Interviewer: The target is the bacterial pEK499-p136 HEPN domain-containing protein, or possibly one domain of it.

Target sequence: MGATVGEINRNDYTTELGEFLLVFNATENLLNDIVSHLLERLHKKDRYPEDMFDRRLWILELICEAFKPMHAPDFEKLRELNRTRNELAHGHMRTNPNTGEVDIVKAKDCSWGKGRKITPDRIRIASSLAKACYKDLDAMTPYIWFAHTPPKVVW

Starting minibinder: MSPSEVSEEFWAVAKAAKRERGGRMPKGFNDPDDPDNPEVKEFLMEILEAVARKVSKEDLRRFLDSPQALFVYLIFGLTEEGLEEVRREVRERL

Predicted structure:
Amino acid sequence: MGATVGEINRNDYTTELGEFLLVFNATENLLNDIVSHLLERLHKKDRYPEDMFDRRLWILELICEAFKPMHAPDFEKLRELNRTRNELAHGHMRTNPNTGEVDIVKAKDCSWGKGRKITPDRIRIASSLAKACYKDLDAMTPYIWFAHTPPKVVW
Amino acid sequence: MSPSEVSEEFWAVAKAAKRERGGRMPKGFNDPDDPDNPEVKEFLMEILEAVARKVSKEDLRRFLDSPQALFVYLIFGLTEEGLEEVRREVRERL
């Protein structure tokens, strides 16, 4: 007896979401490390190193505006990435009982056909964005850690 | 050369200088409690002398006075006094 259509779709969805969250977390950790290091170079103790992604990103943006680093990341893409993480984290998963189709919607209305769908393919695109954001942040690190470049996540 | 182009040349030269030292850096390079470290400043001057051989001295001076150099000063741990000393030494020695 094989897996039902609903089980197959759910597994694809959870696999892709898991992959996205791992890549996002690596990107967030790199952002936090960059911000912490730059704050220390500015003689500011980083008292809240695990603050919200948006706030850490805003701090980096201010530093980049003031100091003109060799490579600044694309802040709009990083904001898009964070909006995508929030959408996936706060959505409501549902399964169509007739087709096994799985989606995520933001509304409490669980009526099929309402709300915005998040498909496994949309999650794969989000993962590609997260990887691109990681590489964009990583382009700063040879300059920021000129003495000792930290270990990198390879994709 | 624009200040952004000089910045690019500076970092290429800085990476080459680090490689020539076998990856060894002056002690205190990443220490925020050791600003204007004399060994770090000496290493920075070594890099700037090499950059001066690749770009015009006028373009180098413009870069050092430009906003594009602020990141260099931040990473090399210079206070306002230290960066003015570097600017002066570039004018006098180069």
């Amino acid at each position: 007896m094989g897996a039902t259509v609903g089980e197959i779709n759910r597994n694809d969805y959870t696999t892709e979401l898991g992959e996205f969250l791992l890549v996002f977390n690596a990107t967030e950790n790199l952002l936090n490390d960059i911000v912490s290091h730059l704050l220390e170079r500015l003689h500011k103790k980083d008292r809240y190193p695990e603050d919200m992604f948006d706030r850490r990103l805003w701090i980096l943006e201010l530093i980049c505006e003031a100091f003109k680093p060799m490579h600044a990341p694309d802040f709009e893409k990083l904001r898009e990435l964070n909006r995508t993480r929030n959408e996936l984290a706060h959505g409501h998963m549902r399964t169509n009982p007739n087709t096994g189709e799985v989606d995520i919607v933001k509304a409490k209305d669980c009526s099929w056909g309402k709300g915005r769908k998040i498909t496994p393919d949309r999650i794969r695109i989000a993962s590609s964005l997260a990887k691109a954001c990681y590489k964009d942040l990583d382009a700063m690190t040879p300059y920021i850690w000129f003495a000792h470049t930290p270990p990198k996540v390879v994709w | 050369m624009s200040p952004s182009e000089v910045s690019e040349e500076f970092w290429a030269v800085a990476k080459a200088a680090k490689r020539e030292r076998g990856g060894r850096m002056p002690k205190g390079f990443n220490d925020p409690d050791d600003p204007d470290n004399p060994e770090v400043k000496e290493f920075l001057m070594e890099i700037l002398e090499a950059v001066a051989r690749k770009v015009s001295k006028e373009d180098l001076r413009r870069f050092l006075d430009s906003p594009q150099a602020l990141f260099v000063y931040l990473i090399f741990g210079l206070t306002e006094e230290g960066l003015e000393e570097v600017r002066r030494e570039v004018r006098e020695r180069l």

All structures and binding effects here are computed predictions, not laboratory measurements.

The first design puts aspartate in place of the binder's Pro67 and serine in place of its Leu74. Pro67 rests on target Lys68, while Leu74 packs against target Arg41, Leu42 and Phe67 and hydrogen-bonds to Arg41 through its backbone. Is predicted binding worse?

Designer: Yes, far worse, with no reliable bound structure. Small, polar serine probably leaves that greasy patch uncovered, though either edit could be responsible.

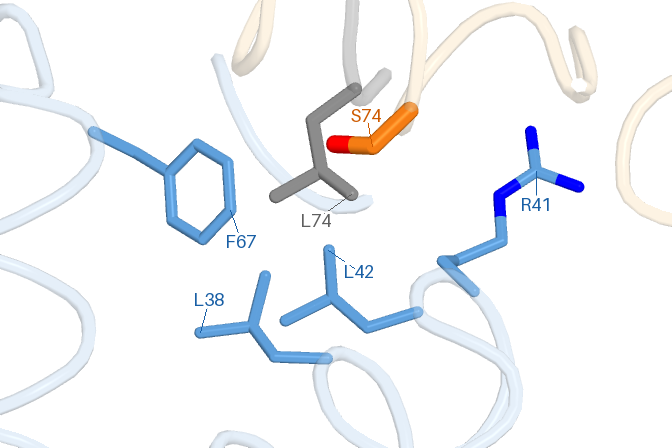
Serine in place of Leu74 near target Leu38, Arg41, Leu42 and Phe67, with the old side chain gray, the new orange and the target blue. Each close-up shows one of several predicted models, with close polar atoms joined by dashes; only those that persist from model to model count as bonds in the text.

Interviewer: The starting design remains the incumbent, then. Binder Lys18 lies against target Phe146 and hydrogen-bonds to its backbone. Which way does tryptophan in place of Lys18 push predicted binding?

Designer: Sharply downward, and the binder's placement becomes uncertain. A rigid ring probably cannot copy lysine's flexible reach to that backbone.

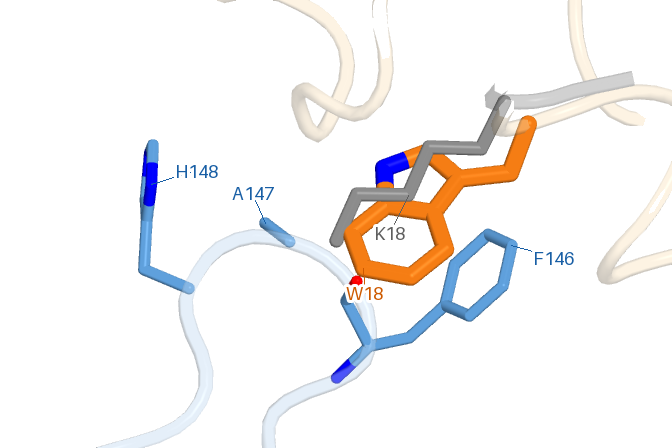
Tryptophan in place of Lys18, overlaid on the earlier pose, near target Phe146, Ala147 and His148.

Interviewer: Would glutamine in place of binder Leu74, against target Arg41, Leu42 and Phe67, be expected to bind less well?

Designer: Yes, much less well, with no dependable pose. Glutamine is near leucine in size, which suggests the patch needs nonpolar character as well as bulk.

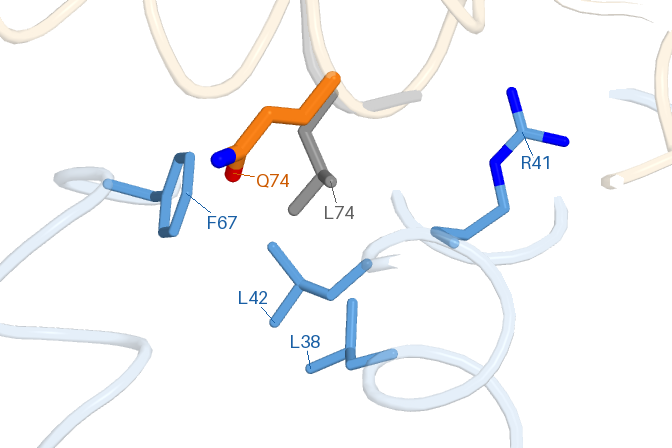
Glutamine in place of Leu74, overlaid on the earlier pose, near target Leu38, Arg41, Leu42 and Phe67.

Interviewer: Glu89, in the binder's fifth helix, has no steady target contact. Is predicted binding diminished with arginine in place of Glu89?

Designer: No, it is about the same, and the incumbent stays. Arginine makes no steady contact either, so the charge reversal seems to matter little.

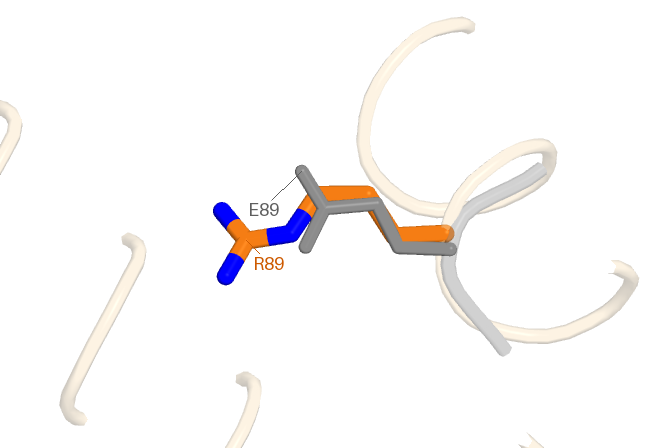
Arginine in place of Glu89, with no target residue close enough to draw.

Interviewer: Binder Leu70 packs on target Phe67. Binder Phe71 packs on target Phe67, Pro69 and Tyr143, with a backbone-to-backbone hydrogen bond to Phe67. Are methionine in place of Leu70 and isoleucine in place of Phe71 likely to reinforce the interaction?

Designer: No, they likely undermine it severely, leaving no trustworthy pose. Both are hydrophobic, so shape may be the issue, but their effects cannot be separated.

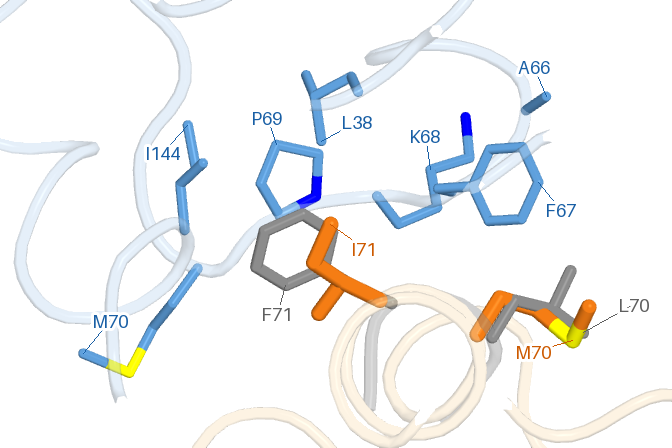
Methionine in place of Leu70 and isoleucine in place of Phe71, near target Phe67, Lys68 and Pro69.

Interviewer: Next come leucine in place of binder Met25, asparagine in place of Asp31 and arginine in place of Met45. Met25 packs on target Phe146 and Ala147, Asp31 grazes target Arg41, and Met45 has no steady partner. Is this design predicted to bind worse?

Designer: Yes, worse. Leu25 keeps methionine's partners, while Asn31 and Arg45 make no steady contact. The interface changes too little to explain the drop.

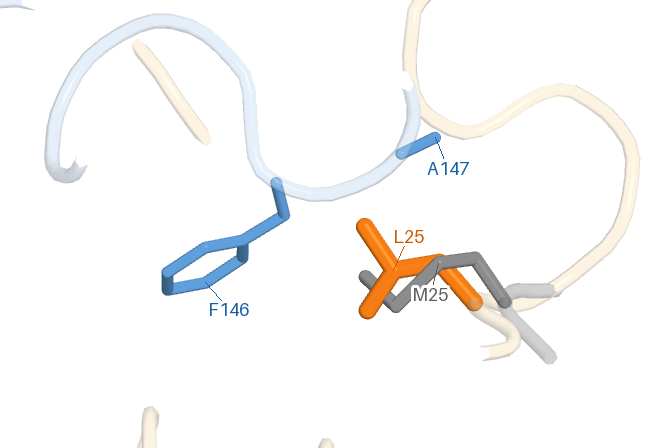
Leucine in place of Met25, beside target Phe146 and Ala147.

Interviewer: Now take leucine in place of binder Met25, aspartate in place of Asn30 and arginine in place of Glu89. Loop residue Asn30 only brushes target Arg41, Ala147 and His148. In which direction does predicted binding move?

Designer: Upward, making this the incumbent. Asp30 forms a salt bridge and a backbone hydrogen bond with target Arg41, plus a hydrogen bond to His148. Leu25 packs as before, Arg89 stays clear, and binder Phe76 loses contact with target Phe146. Charge pairing is a plausible cause, though Asp30 is not tested alone.

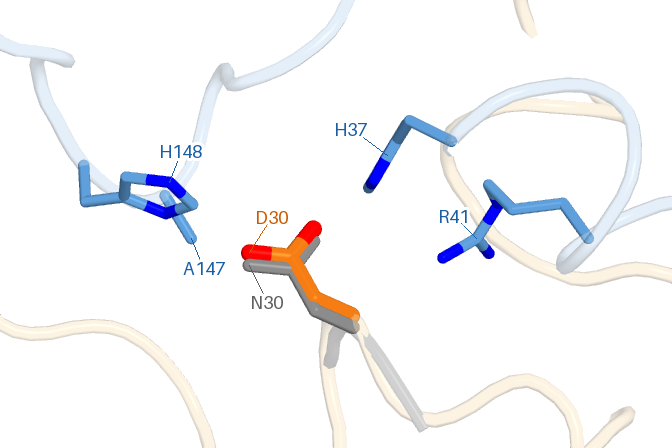
Aspartate in place of Asn30, near target His37, Arg41, Ala147 and His148.

Interviewer: Would histidine in place of binder Leu74, still on target Arg41, Leu42 and Phe67, bind less well in the model?

Designer: Yes, far less well, with no settled position on the target. Its ring is probably too polar for this patch.

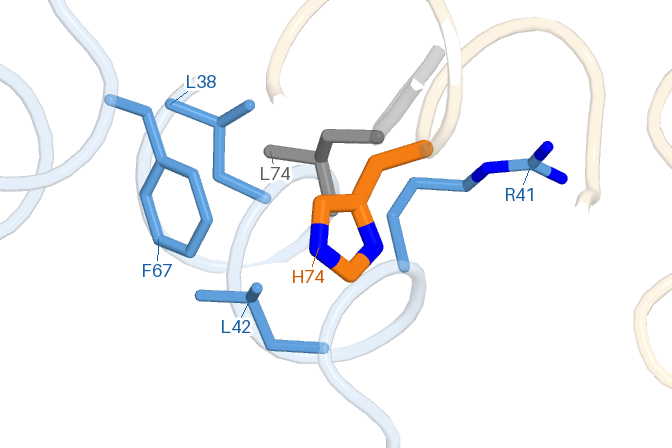
Histidine in place of Leu74, near target Leu38, Arg41, Leu42 and Phe67.

Interviewer: Lys15, in the binder's first helix, packs on target Tyr143 and hydrogen-bonds to it. Is predicted binding diminished with phenylalanine in place of Lys15?

Designer: No, it is enhanced, and this becomes the incumbent. The hydrogen bond goes, but the ring packs on target Pro142, Tyr143 and Phe146. Covering those rings appears to be worth more than one polar contact.

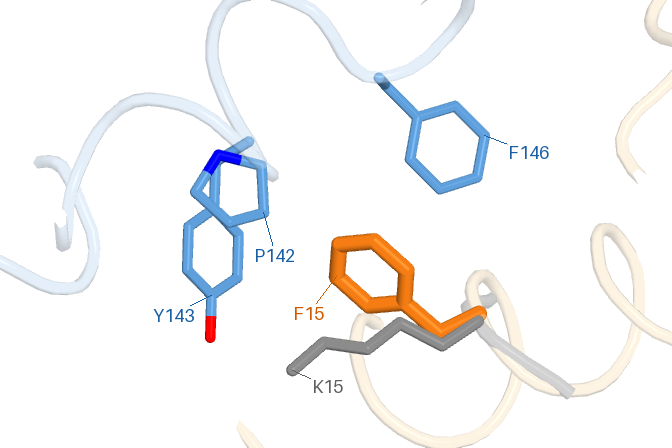
Phenylalanine in place of Lys15, beside target Pro142, Tyr143 and Phe146.

Interviewer: Ala69 and Tyr73, in the binder's fourth helix, make no steady target contact. Are methionine in place of Ala69 and alanine in place of Tyr73 likely to reinforce the interaction?

Designer: Yes, likely so, and both carry forward in a new incumbent. Neither engages the target, and binder Phe71 loses its backbone bond to target Phe67, so contacts do not explain the gain. The helix may sit differently within the binder.

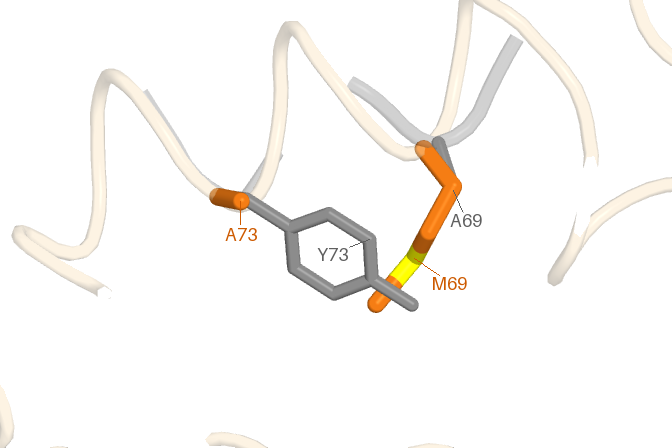
Methionine in place of Ala69 and alanine in place of Tyr73, with no target residue close enough to draw.

Interviewer: Consider asparagine in place of binder Pro32, tyrosine in place of Pro67 and methionine in place of Phe71. On the target, Pro32 skims Glu40 and His43, Pro67 touches Phe67 and Lys68, and Phe71 covers Phe67, Pro69, Tyr143 and Ile144. Is predicted binding worse?

Designer: Yes, worse. Asn32 packs on target Glu40 and Arg41 and hydrogen-bonds to the latter, but Tyr67 keeps only Lys68, and Met71 loses Tyr143 and Ile144. The lost hydrophobic packing may outweigh the new bond.

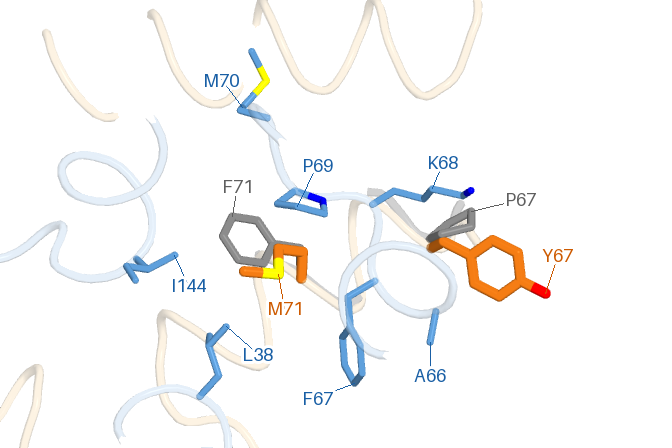
Tyrosine in place of Pro67 and methionine in place of Phe71, near target Phe67, Lys68, Pro69 and Ile144.

Interviewer: Binder Phe15, Leu25 and Phe71 together cover target Phe67, Pro69, Pro142, Tyr143, Ile144, Phe146 and Ala147. Where do glutamate in place of Phe15, histidine in place of Leu25 and valine in place of Phe71 push predicted binding?

Designer: Steeply downward, with no credible complex. Two nonpolar side chains turn polar and another shrinks, and any of them could contribute.

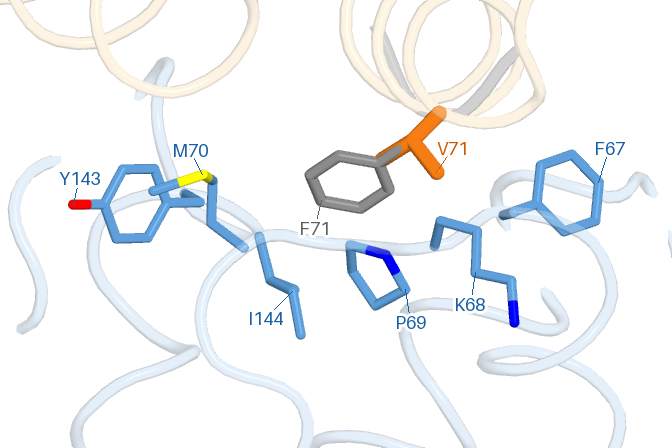
Valine in place of Phe71, overlaid on the earlier pose, near target Phe67, Pro69, Tyr143 and Ile144.

Interviewer: Binder Glu8 leans on target Met70. Would aspartate in place of Glu8 be expected to bind less well?

Designer: No, about as well, so the incumbent stands. The shorter side chain hardly reaches Met70, suggesting that this contact adds little.

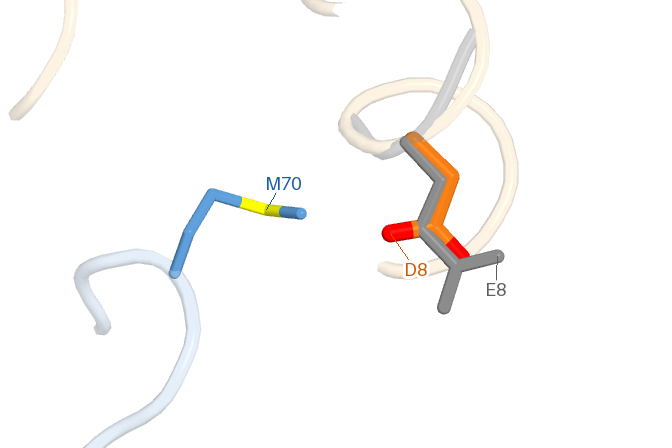
Aspartate in place of Glu8, near target Met70.

Interviewer: Is predicted binding diminished with serine in place of binder Pro32, isoleucine in place of Phe71 and aspartate in place of Leu74? Pro32 is marginal, while the other two flank target Phe67.

Designer: Yes, greatly, and no pose is convincing. Losing the ring and putting a charge on the greasy patch could both hurt, even with target Arg41 nearby.

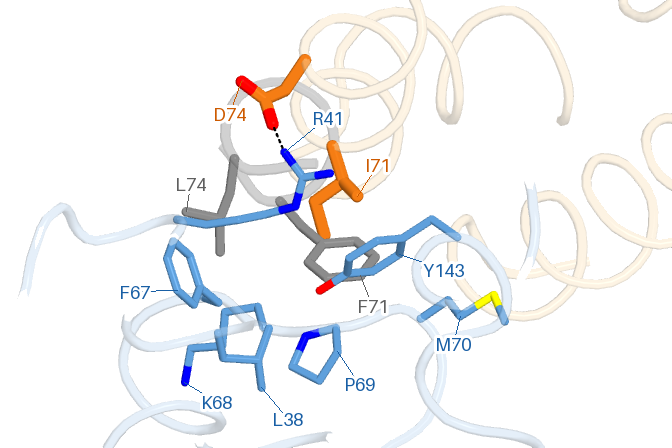
Isoleucine in place of Phe71 and aspartate in place of Leu74, near target Leu38, Arg41, Phe67 and Pro69.

Interviewer: Binder Glu8 touches target Met70, and binder Ile75 packs on target Ile144 while its backbone bonds to Arg41. Are leucine in place of Glu8 and glutamate in place of Ile75 likely to reinforce the interaction?

Designer: No, they likely undermine it badly. Leu8 still meets Met70, and Glu75 keeps isoleucine's contacts and adds a hydrogen bond to target His37. However, binder Leu74 loses its backbone bond to Arg41. I suspect the cost of burying a charge, though neither edit is isolated.

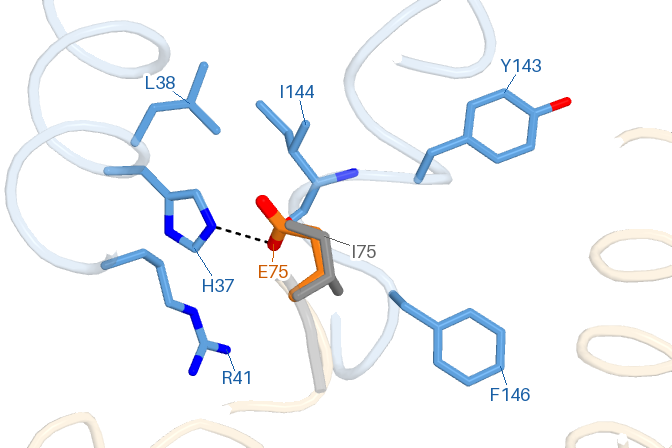
Glutamate in place of Ile75, near target His37, Arg41 and Ile144.

Interviewer: Take leucine in place of binder Phe29, asparagine in place of Asp30 and phenylalanine in place of Leu74. Phe29 packs on target Phe146 and Ala147, with a backbone bond to Arg41. Asp30 now only grazes target Arg41, Ala147 and His148, and Leu74 holds its usual patch. Is predicted binding worse?

Designer: Yes, worse. Leu29 and Phe74 keep the old contacts, Phe74 adds target Leu38, and Asn30 packs on Ala147 and His148. But binder Phe71 loses target Ile144, perhaps because the larger ring at 74 shifts the helix. No single edit can be blamed.

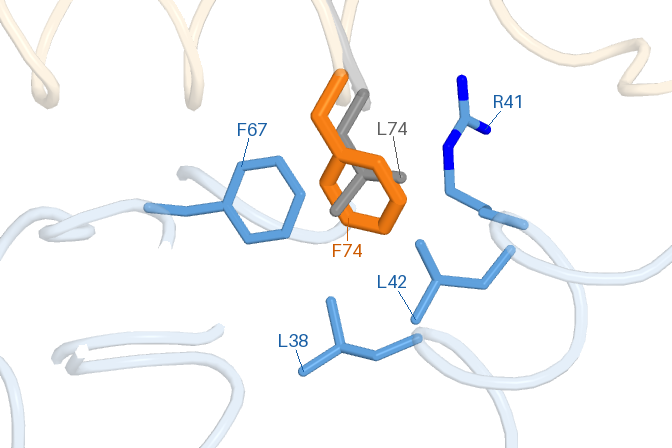
Phenylalanine in place of Leu74, near target Leu38, Arg41, Leu42 and Phe67.

Interviewer: Which design is best overall?

Designer: The incumbent carrying Phe15, Leu25, Asp30, Met69, Ala73 and Arg89, which is predicted to bind far better than the start.

Final sequence: MSPSEVSEEFWAVAFAAKRERGGRLPKGFDDPDDPDNPEVKEFLMEILEAVARKVSKEDLRRFLDSPQMLFVALIFGLTEEGLEEVRRRVRERL

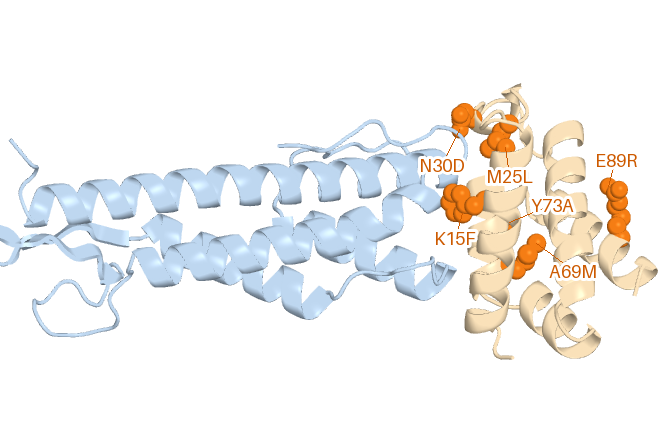
The final complex, with the target pale blue, the binder pale orange and the changed side chains as orange spheres.

Interviewer: What does this target want from a binder?

Designer: The predictions favor hydrophobic cover on two neighboring patches. Around target Tyr143 and Phe146, they favor an aromatic ring at binder position 15, alongside Trp11, Leu25 and Phe29, with Lys18 reaching the target's backbone. Across target Leu42, Phe67, Pro69 and Ile144, they favor the binder's Leu70, Phe71, Leu74 and Ile75. Target Arg41 takes hydrogen bonds from the binder's backbone at 29, 74 and 75. Aspartate at 30 may help, though its salt bridge does not persist.

They argue against polar side chains at binder position 74 and tryptophan at 18. From combined edits, and so less firmly, they also argue against giving up the ring at 71 or placing a charge at 75.